# Nanobody designs against ribosome assembly RNA-binding protein YhbY

Target, YhbY from Syntrophobacteraceae (possibly one domain of the protein): MREARNGRSKGPWWQEGVDLSTLAWEPRPSGELTGKQRGYLKSLAHTLDPVVHIGQEGVTAAVVSEIRKQLLHHELIKVKWLGLSGEDGPKKAQARDLARTVGAHFVQLVGHMVVLYRAPDAGALEEGRAPKIPLPSAS

Starting nanobody, numbered sequentially rather than by an antibody scheme: EVQLVESGGGLVQAGGSLRLSCAASGSISSANGVGWYRQAPGKQRVVVASILGNGSIYYSNSVKGRFTISRDNAKNTVYLQMNSLKPEDTAVYYCWLYYSRGNSYWGQGTQVTVSS

Backbone model:
Amino acid sequence: MREARNGRSKGPWWQEGVDLSTLAWEPRPSGELTGKQRGYLKSLAHTLDPVVHIGQEGVTAAVVSEIRKQLLHHELIKVKWLGLSGEDGPKKAQARDLARTVGAHFVQLVGHMVVLYRAPDAGALEEGRAPKIPLPSAS
Amino acid sequence: EVQLVESGGGLVQAGGSLRLSCAASGSISSANGVGWYRQAPGKQRVVVASILGNGSIYYSNSVKGRFTISRDNAKNTVYLQMNSLKPEDTAVYYCWLYYSRGNSYWGQGTQVTVSS
């Protein structure tokens, strides 16, 4: 069983026996975003409002669950993480760890704003559902 | 609920031009993304042109230099001027809006057919 990483804090989800590795959204998105795809997402995200705030208690199970819910609904989201601290390199590493934890691509870190993206799962796409944000082609 | 209605599609000879219009019931000036996607039979819907939240305009490589996206905020309408049309441009063209809370809306599509 994988533990939650990065931003682990004391909270009720540890006490409720919730293991983040057992949430329905375990597999990481396949492949990496190309530079073109990442640039498209950055430009689109520029004026997005944050939909999740990570407060003083850090990355709790409740925060992870909310981020996953928002990713399923919106595909591309902005998370405001005021507690994100340190030099730019360690801050980016923490933001990437958050993305991994919630099963999303890391798109960008600007100040305290983390931009995350997750496409619909392959099964949903095979059912003929269009993504909310079809990305530029990888090739 | 935002509704989008595309128009301006049709049959055209290769080398010809068409102008697509998309009338929106929701404000396009407040959208974080507006654009045009297309879908050929049996293929995935792919981006053609978009005006993005930071003001930049994206064109796919296959249409760059031939297509021009624009919008008229007063008429709440998005346009796609398509010049030098090729048979590979044949597809259903969809208008797309994306808002600040991540809501995405699509039109019903308009068929563009380019004959050789």

All structures and binding effects here are predicted, not measured, and may be mistaken.

## N54D+S100R

N54D+S100R, applied to the starting nanobody, yields a binder predicted to be tighter. In CDR2, Asp54 keeps Asn54's hydrogen bonds to target Ser43 and its packing against target His46. In CDR3, Ser100 only grazes the target, whereas Arg100 forms a salt bridge and a backbone hydrogen bond with target Asp49. Binder Ser104 loses its hold on target Lys132. The new charge pair is a plausible source of the gain, though neither replacement is tested alone. This design becomes the parent sequence.

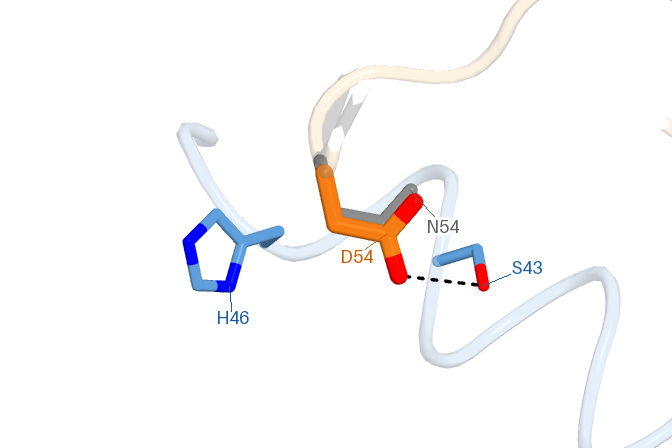
N54D beside target Ser43 and His46, with the old side chain gray, the new one orange and target residues blue. These views use one predicted model apiece and draw its polar contacts as dashes; the discussion ignores those that don't recur across predictions.

## G102L

G102L: a worse binder, by prediction. The backbone of CDR3 Gly102 hydrogen-bonds to target His74, while leucine finds no lasting contact. Binder Arg100 also loses its backbone bond to target Asp49, although binder Ser104 regains target Lys132. The loop may need glycine's small size or flexibility here. The parent sequence stays.

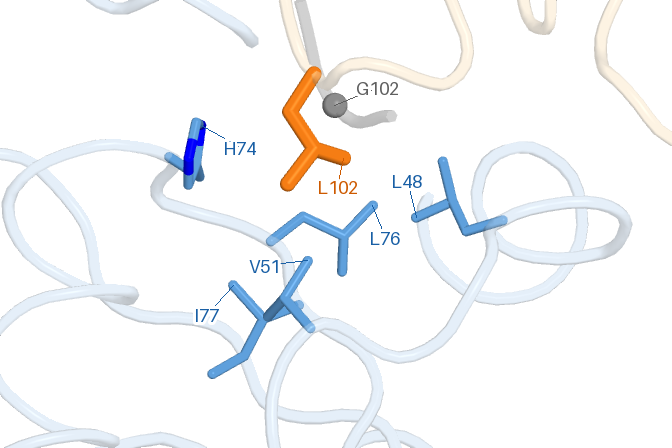
G102L with target Leu48, Val51, His74, Leu76 and Ile77.

## N32S+S104A

Relative to the parent sequence, N32S+S104A makes the nanobody a better predicted binder. In CDR1, Ser32 keeps Asn32's hydrogen bond to target Thr47 with a shorter side chain. In CDR3, Ala104 rests against target Lys132, which Ser104 only brushes in the parent sequence. Binder Tyr98 gains hydrogen bonds to the backbone of target His74 and Leu76. Smaller side chains may let the loops settle closer, but their contributions cannot be separated. Both replacements are carried forward.

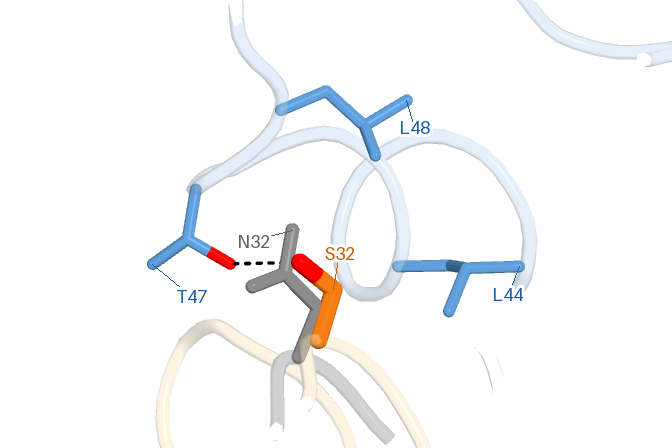
N32S with target Leu44, Thr47 and Leu48.

## L52M

Given L52M, the model expects essentially unaltered binding. Methionine covers the same helical patch as CDR2 Leu52, formed by target Tyr40, Ser43 and Leu44. Binder Gly53 and Asp54 lose their backbone bonds to target Ser43 at no evident cost. A flexible hydrophobic side chain of similar size seems to serve as well, and Leu52 is retained.

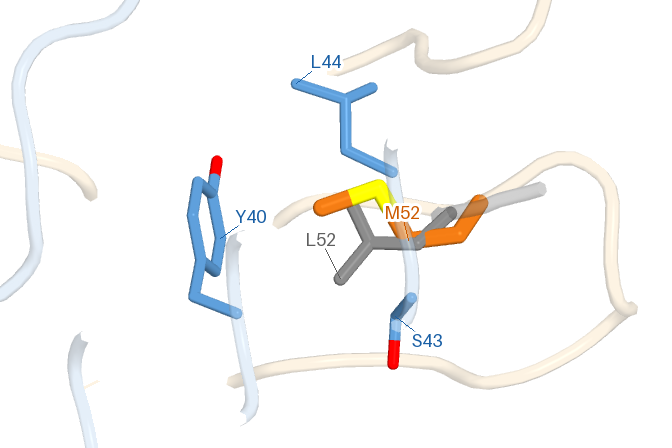
L52M with target Tyr40, Ser43 and Leu44.

## G53V+G102Q

The G53V+G102Q variant shows greatly reduced predicted binding. In CDR2, Val53 leans on target Thr47, and the backbone bonds from binder positions 53 and 54 to target Ser43 disappear, as does binder Ser56's bond to it. Gln102 keeps the backbone bond to target His74 and reaches target Leu48 and Asp49, but binder Tyr98 loses its bond to target His74. Either lost glycine could distort its loop, and the design is dropped.

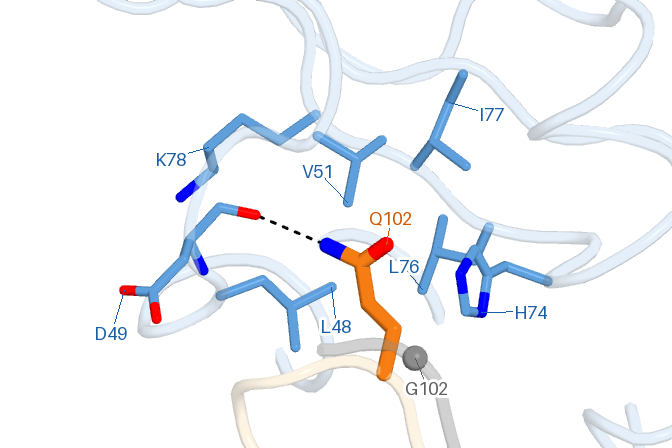
G102Q with target Leu48, Asp49, Val51, His74 and Leu76.

## G53S+R100E

G53S+R100E on YhbY: probable impairment. Ser53 preserves glycine's backbone bond to target Ser43 and adds hydrogen bonds to the target backbone at Ser43, Leu44, His46 and Thr47. Glu100 gives up arginine's contacts with target Asp49 and puts a negative charge near that acidic residue. Repulsion is the likelier cause, though the replacements come together. Neither is kept.

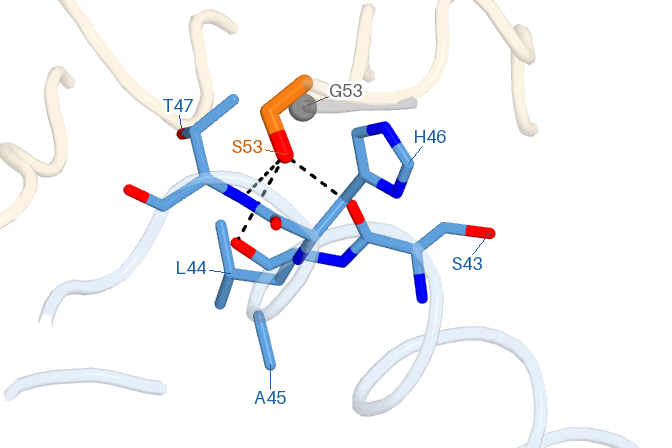
G53S with target Ser43, Leu44, His46 and Thr47, the old binder laid onto the new pose.

## Y58F

Y58F yields a binder computed to be equivalent to the parent sequence. Like CDR2 Tyr58, phenylalanine lies against target Lys36, Tyr40 and Pro136. The ring apparently does the work, with little help from the hydroxyl. Tyr58 stays.

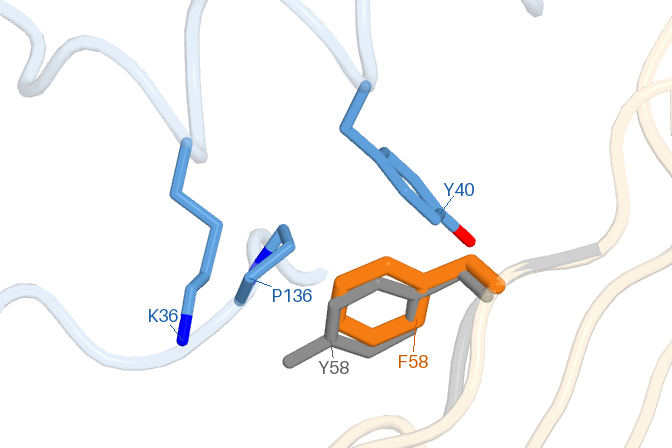
Y58F with target Lys36, Tyr40 and Pro136.

## L52Y

L52Y: a far worse binder in the prediction. Leu52 fits against target Tyr40, Ser43 and Leu44, but with tyrosine the nanobody cannot be placed reliably on the target, so there are no new contacts to interpret. Since methionine is tolerated, a large, rigid ring is probably too much for this space. The replacement is discarded.

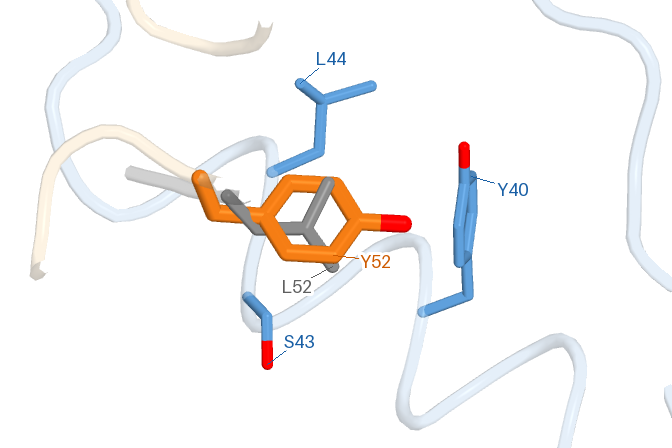
L52Y with target Tyr40, Ser43 and Leu44, the variant laid onto the earlier design's pose.

## Y98I

Compared with the parent sequence, Y98I leaves the nanobody an equivalent predicted binder. CDR3 Tyr98 sits among target Leu44, Leu48 and Ile133 and hydrogen-bonds to the backbone of target His74 and Leu76. Isoleucine lacks those bonds and only skims the hydrophobic residues. The contacts do not explain why this costs so little. Tyr98 is retained.

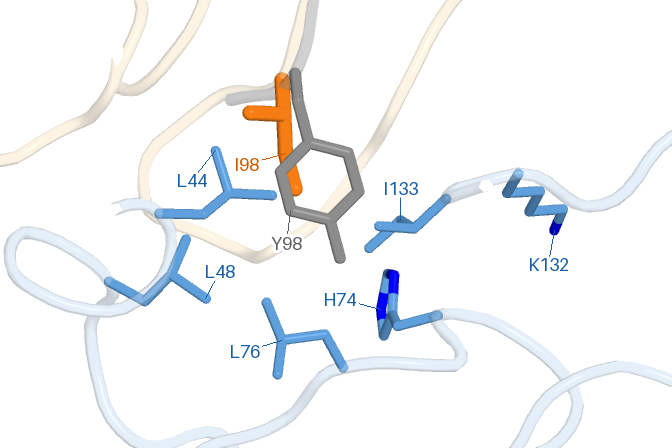
Y98I with target Leu44, Leu48, His74, Leu76 and Ile133.

## S56R

With S56R, binding is expected to stay about the same. CDR2 Ser56 hydrogen-bonds to target Ser43, whereas arginine makes only glancing contact with target Gly39 and Ser43. That bond appears dispensable, and the new charge finds no partner. The parent sequence is unchanged.

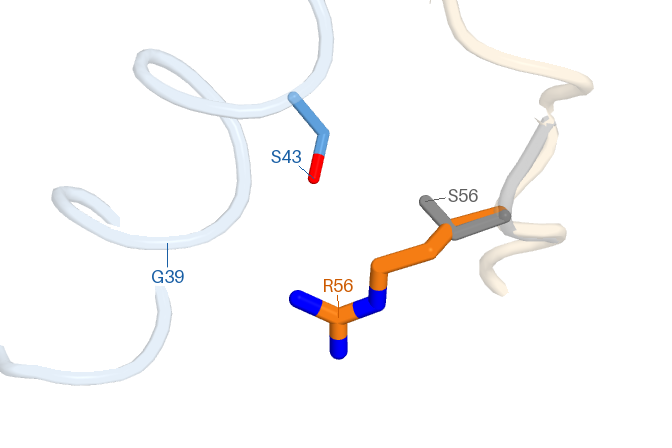
S56R with target Gly39 and Ser43.

## R101F+G102V

The R101F+G102V variant shows sharply reduced binding in the model. In CDR3, Arg101 lies loosely near target Asp49, Pro50, Val51 and His74, while Phe101 presses on Asp49. Val102 loses glycine's backbone bond to target His74, and binder Tyr98 loses its bond to the same residue. Removing a positive charge near an aspartate and stiffening the loop could both contribute. Neither replacement is kept.

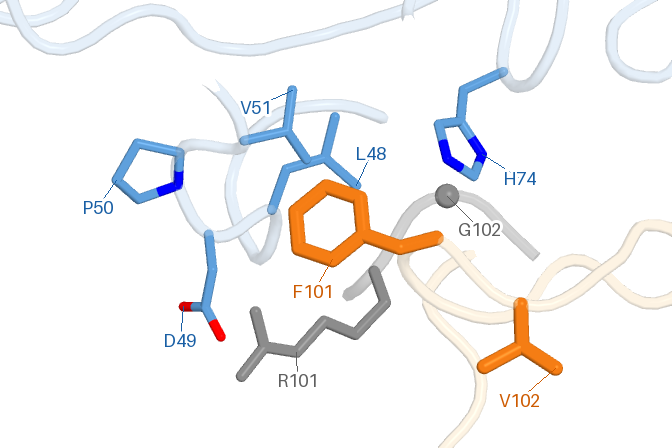
R101F+G102V with target Leu48, Asp49, Pro50, Val51 and His74.

## G53S+Y98L

G53S+Y98L on YhbY: probably a wash. Ser53 again keeps the backbone bond to target Ser43 and adds bonds to the nearby target backbone. Leu98 retains tyrosine's packing on target Leu44, Leu48 and Ile133 without its hydrogen bonds. A gain could be masking a loss, but the neutral Y98I suggests that both replacements are simply tolerated. That also points to Glu100 as the liability in G53S+R100E. The parent sequence stays.

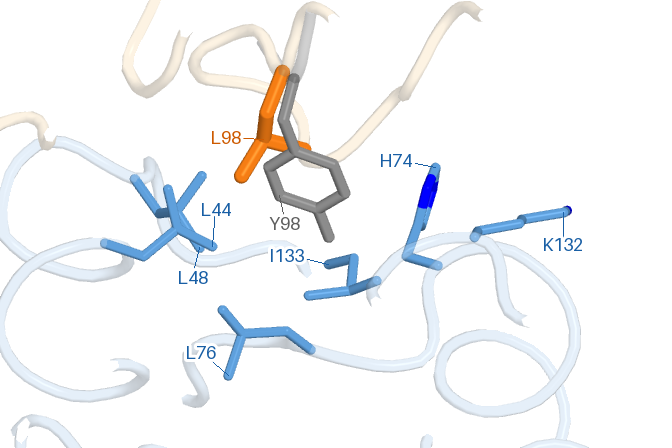
Y98L with target Leu44, Leu48, His74, Leu76 and Ile133.

## G53I+Y58L

G53I+Y58L, applied to the parent sequence, yields a binder predicted to be looser. Like valine, Ile53 contacts target Thr47 while binder positions 53 and 54 lose their backbone bonds to target Ser43. Leu58 still touches target Tyr40 but misses target Lys36 and Pro136, which the aromatic ring reaches. Binder Val47 and Leu52 also come away from target Tyr40. Both replacements may loosen the grip on this helix, and they are dropped.

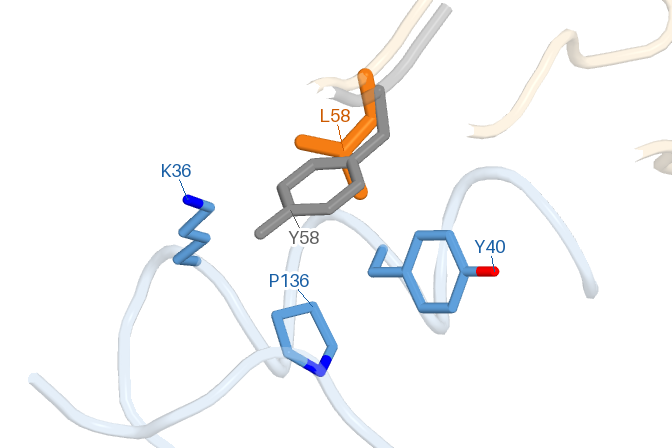
Y58L with target Lys36, Tyr40 and Pro136.

## Y99S

Y99S: a better binder, as modelled. Tyrosine and serine at this CDR3 position both make only marginal contact with target Leu48, so direct contacts do not account for the gain. Binder Ser32 now packs against target Leu44, hinting that removing the ring lets CDR1 move closer. This design becomes the parent sequence.

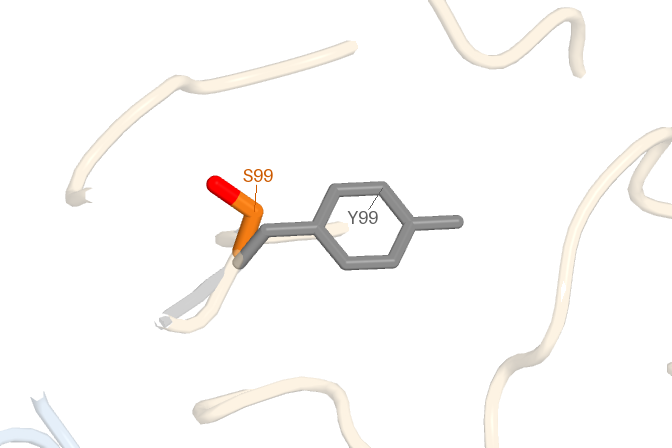
Y99S, with no target residue close enough to be drawn.

## D54E+G102K

Relative to the new parent sequence, D54E+G102K makes the nanobody a poorer predicted binder. The longer Glu54 still touches target His46 but loses aspartate's hydrogen bonds to target Ser43. Lys102 keeps the backbone bond to target His74 and spreads across target Leu48, Val51 and Ile77. It also bonds to the backbone of target Asp49, while binder Arg100 loses its own backbone bond there. The added contacts may not repay those displaced, and either replacement could be responsible. Both are discarded.

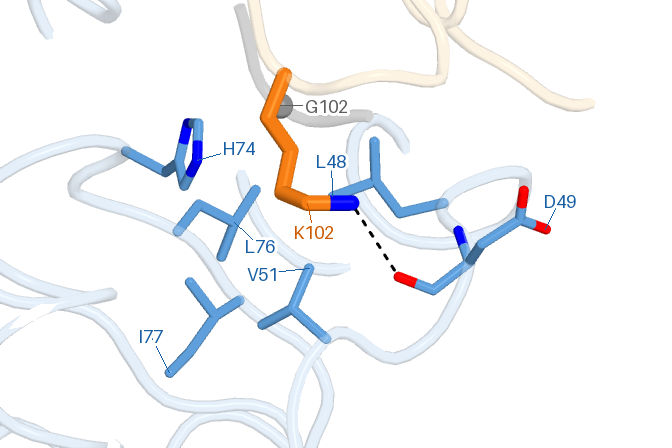
G102K with target Leu48, Asp49, Val51, His74 and Ile77.

## G53S+Y98L with Ser99

Given G53S+Y98L in the parent sequence that now carries Ser99, the model again expects unaltered binding. Ser53 makes the same extra bonds to the target backbone as before. Leu98 lacks tyrosine's hydrogen bonds and this time packs only on target Leu44 and Ile133. Binder Trp96 gains contact with target Ile133, while binder Ser32 leaves target Leu44. These exchanges seem to balance, and the pair is not adopted.

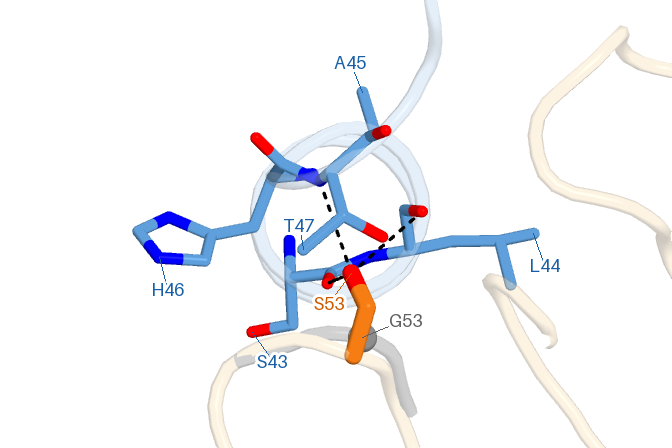
G53S with target Ser43, Leu44, His46 and Thr47.

## G53T+N103M

The G53T+N103M variant shows much weaker predicted binding. Thr53 hydrogen-bonds to target Thr47, but binder positions 53 and 54 lose their backbone bonds to target Ser43. In CDR3, Asn103 and Met103 both merely brush target His74. Threonine branches at its beta carbon, like valine and isoleucine, so that shape is the likelier problem, although Met103 is not ruled out. The parent sequence stays.

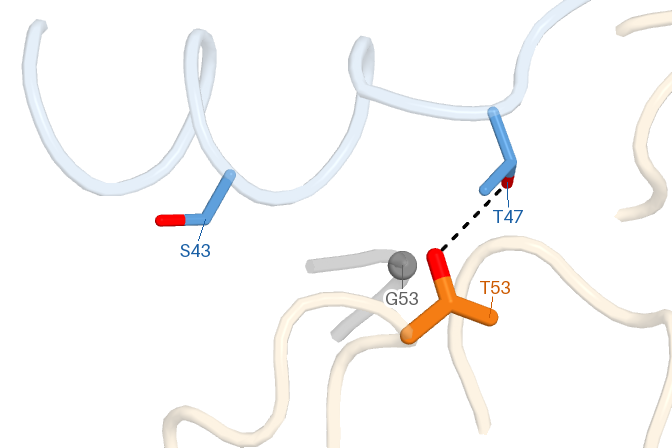
G53T with target Ser43 and Thr47.

## S32D+A104Y

S32D+A104Y on YhbY: probable severe impairment. Asp32 keeps the hydrogen bond to target Thr47 but loses serine's packing on target Leu44 and Leu48. Tyr104 reaches target His74 as well as alanine's partner, target Lys132. The whole nanobody shifts, and its framework Tyr37 loses hydrogen bonds to target Tyr40 and Pro134. A charge beside leucines, a bulky ring in place of a methyl group, or both may force the move. The design is dropped.

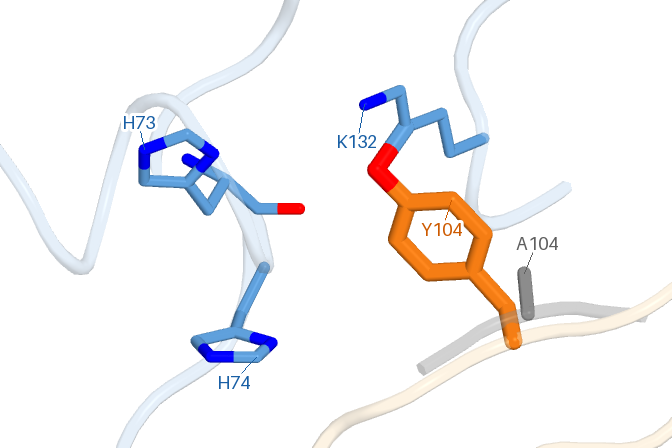
A104Y with target His73, His74 and Lys132.

## Final design

The best design carries N32S+N54D+Y99S+S100R+S104A. It is predicted to bind far better than the starting nanobody, with a confidently modelled interface.

Final sequence: EVQLVESGGGLVQAGGSLRLSCAASGSISSASGVGWYRQAPGKQRVVVASILGDGSIYYSNSVKGRFTISRDNAKNTVYLQMNSLKPEDTAVYYCWLYSRRGNAYWGQGTQVTVSS

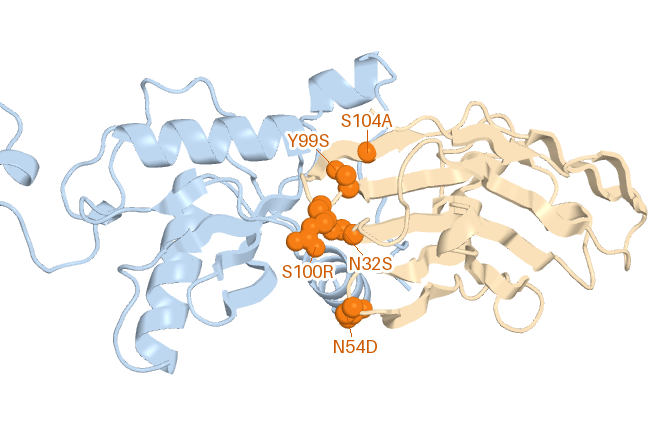
The final complex, with the target pale blue, the binder pale orange and side chains that differ from the start as orange spheres.

## What YhbY wants from a binder

The predictions favor close packing on the target helix bearing Tyr40, Ser43 and Leu44, with leucine or methionine at binder position 52 and an aromatic ring at 58. Binder Tyr37, Val47, Ser50, Trp96 and Trp106 complete the surface against this helix and the target loop from Lys132 to Pro136, but they are never varied.

Facing target Ser43, the favored binder residues are glycine at 53, with serine tolerated, and a short hydrogen-bonding side chain such as aspartate at 54. In CDR3, the predictions favor Arg100 opposite target Asp49 and Gly102 beside target His74, and they prefer small residues at binder positions 32, 99 and 104. Binder position 98 accepts tyrosine, leucine or isoleucine, and 56 accepts serine or arginine.

The predictions disfavor tyrosine at binder position 52 and leucine at 102. On the weaker evidence of paired replacements, they also disfavor other side chains at 102, beta branching at 53, a negative charge at 100, and aspartate at 32 combined with bulk at 104. Extra contacts alone are a poor guide, since several designs add them and still lose predicted affinity.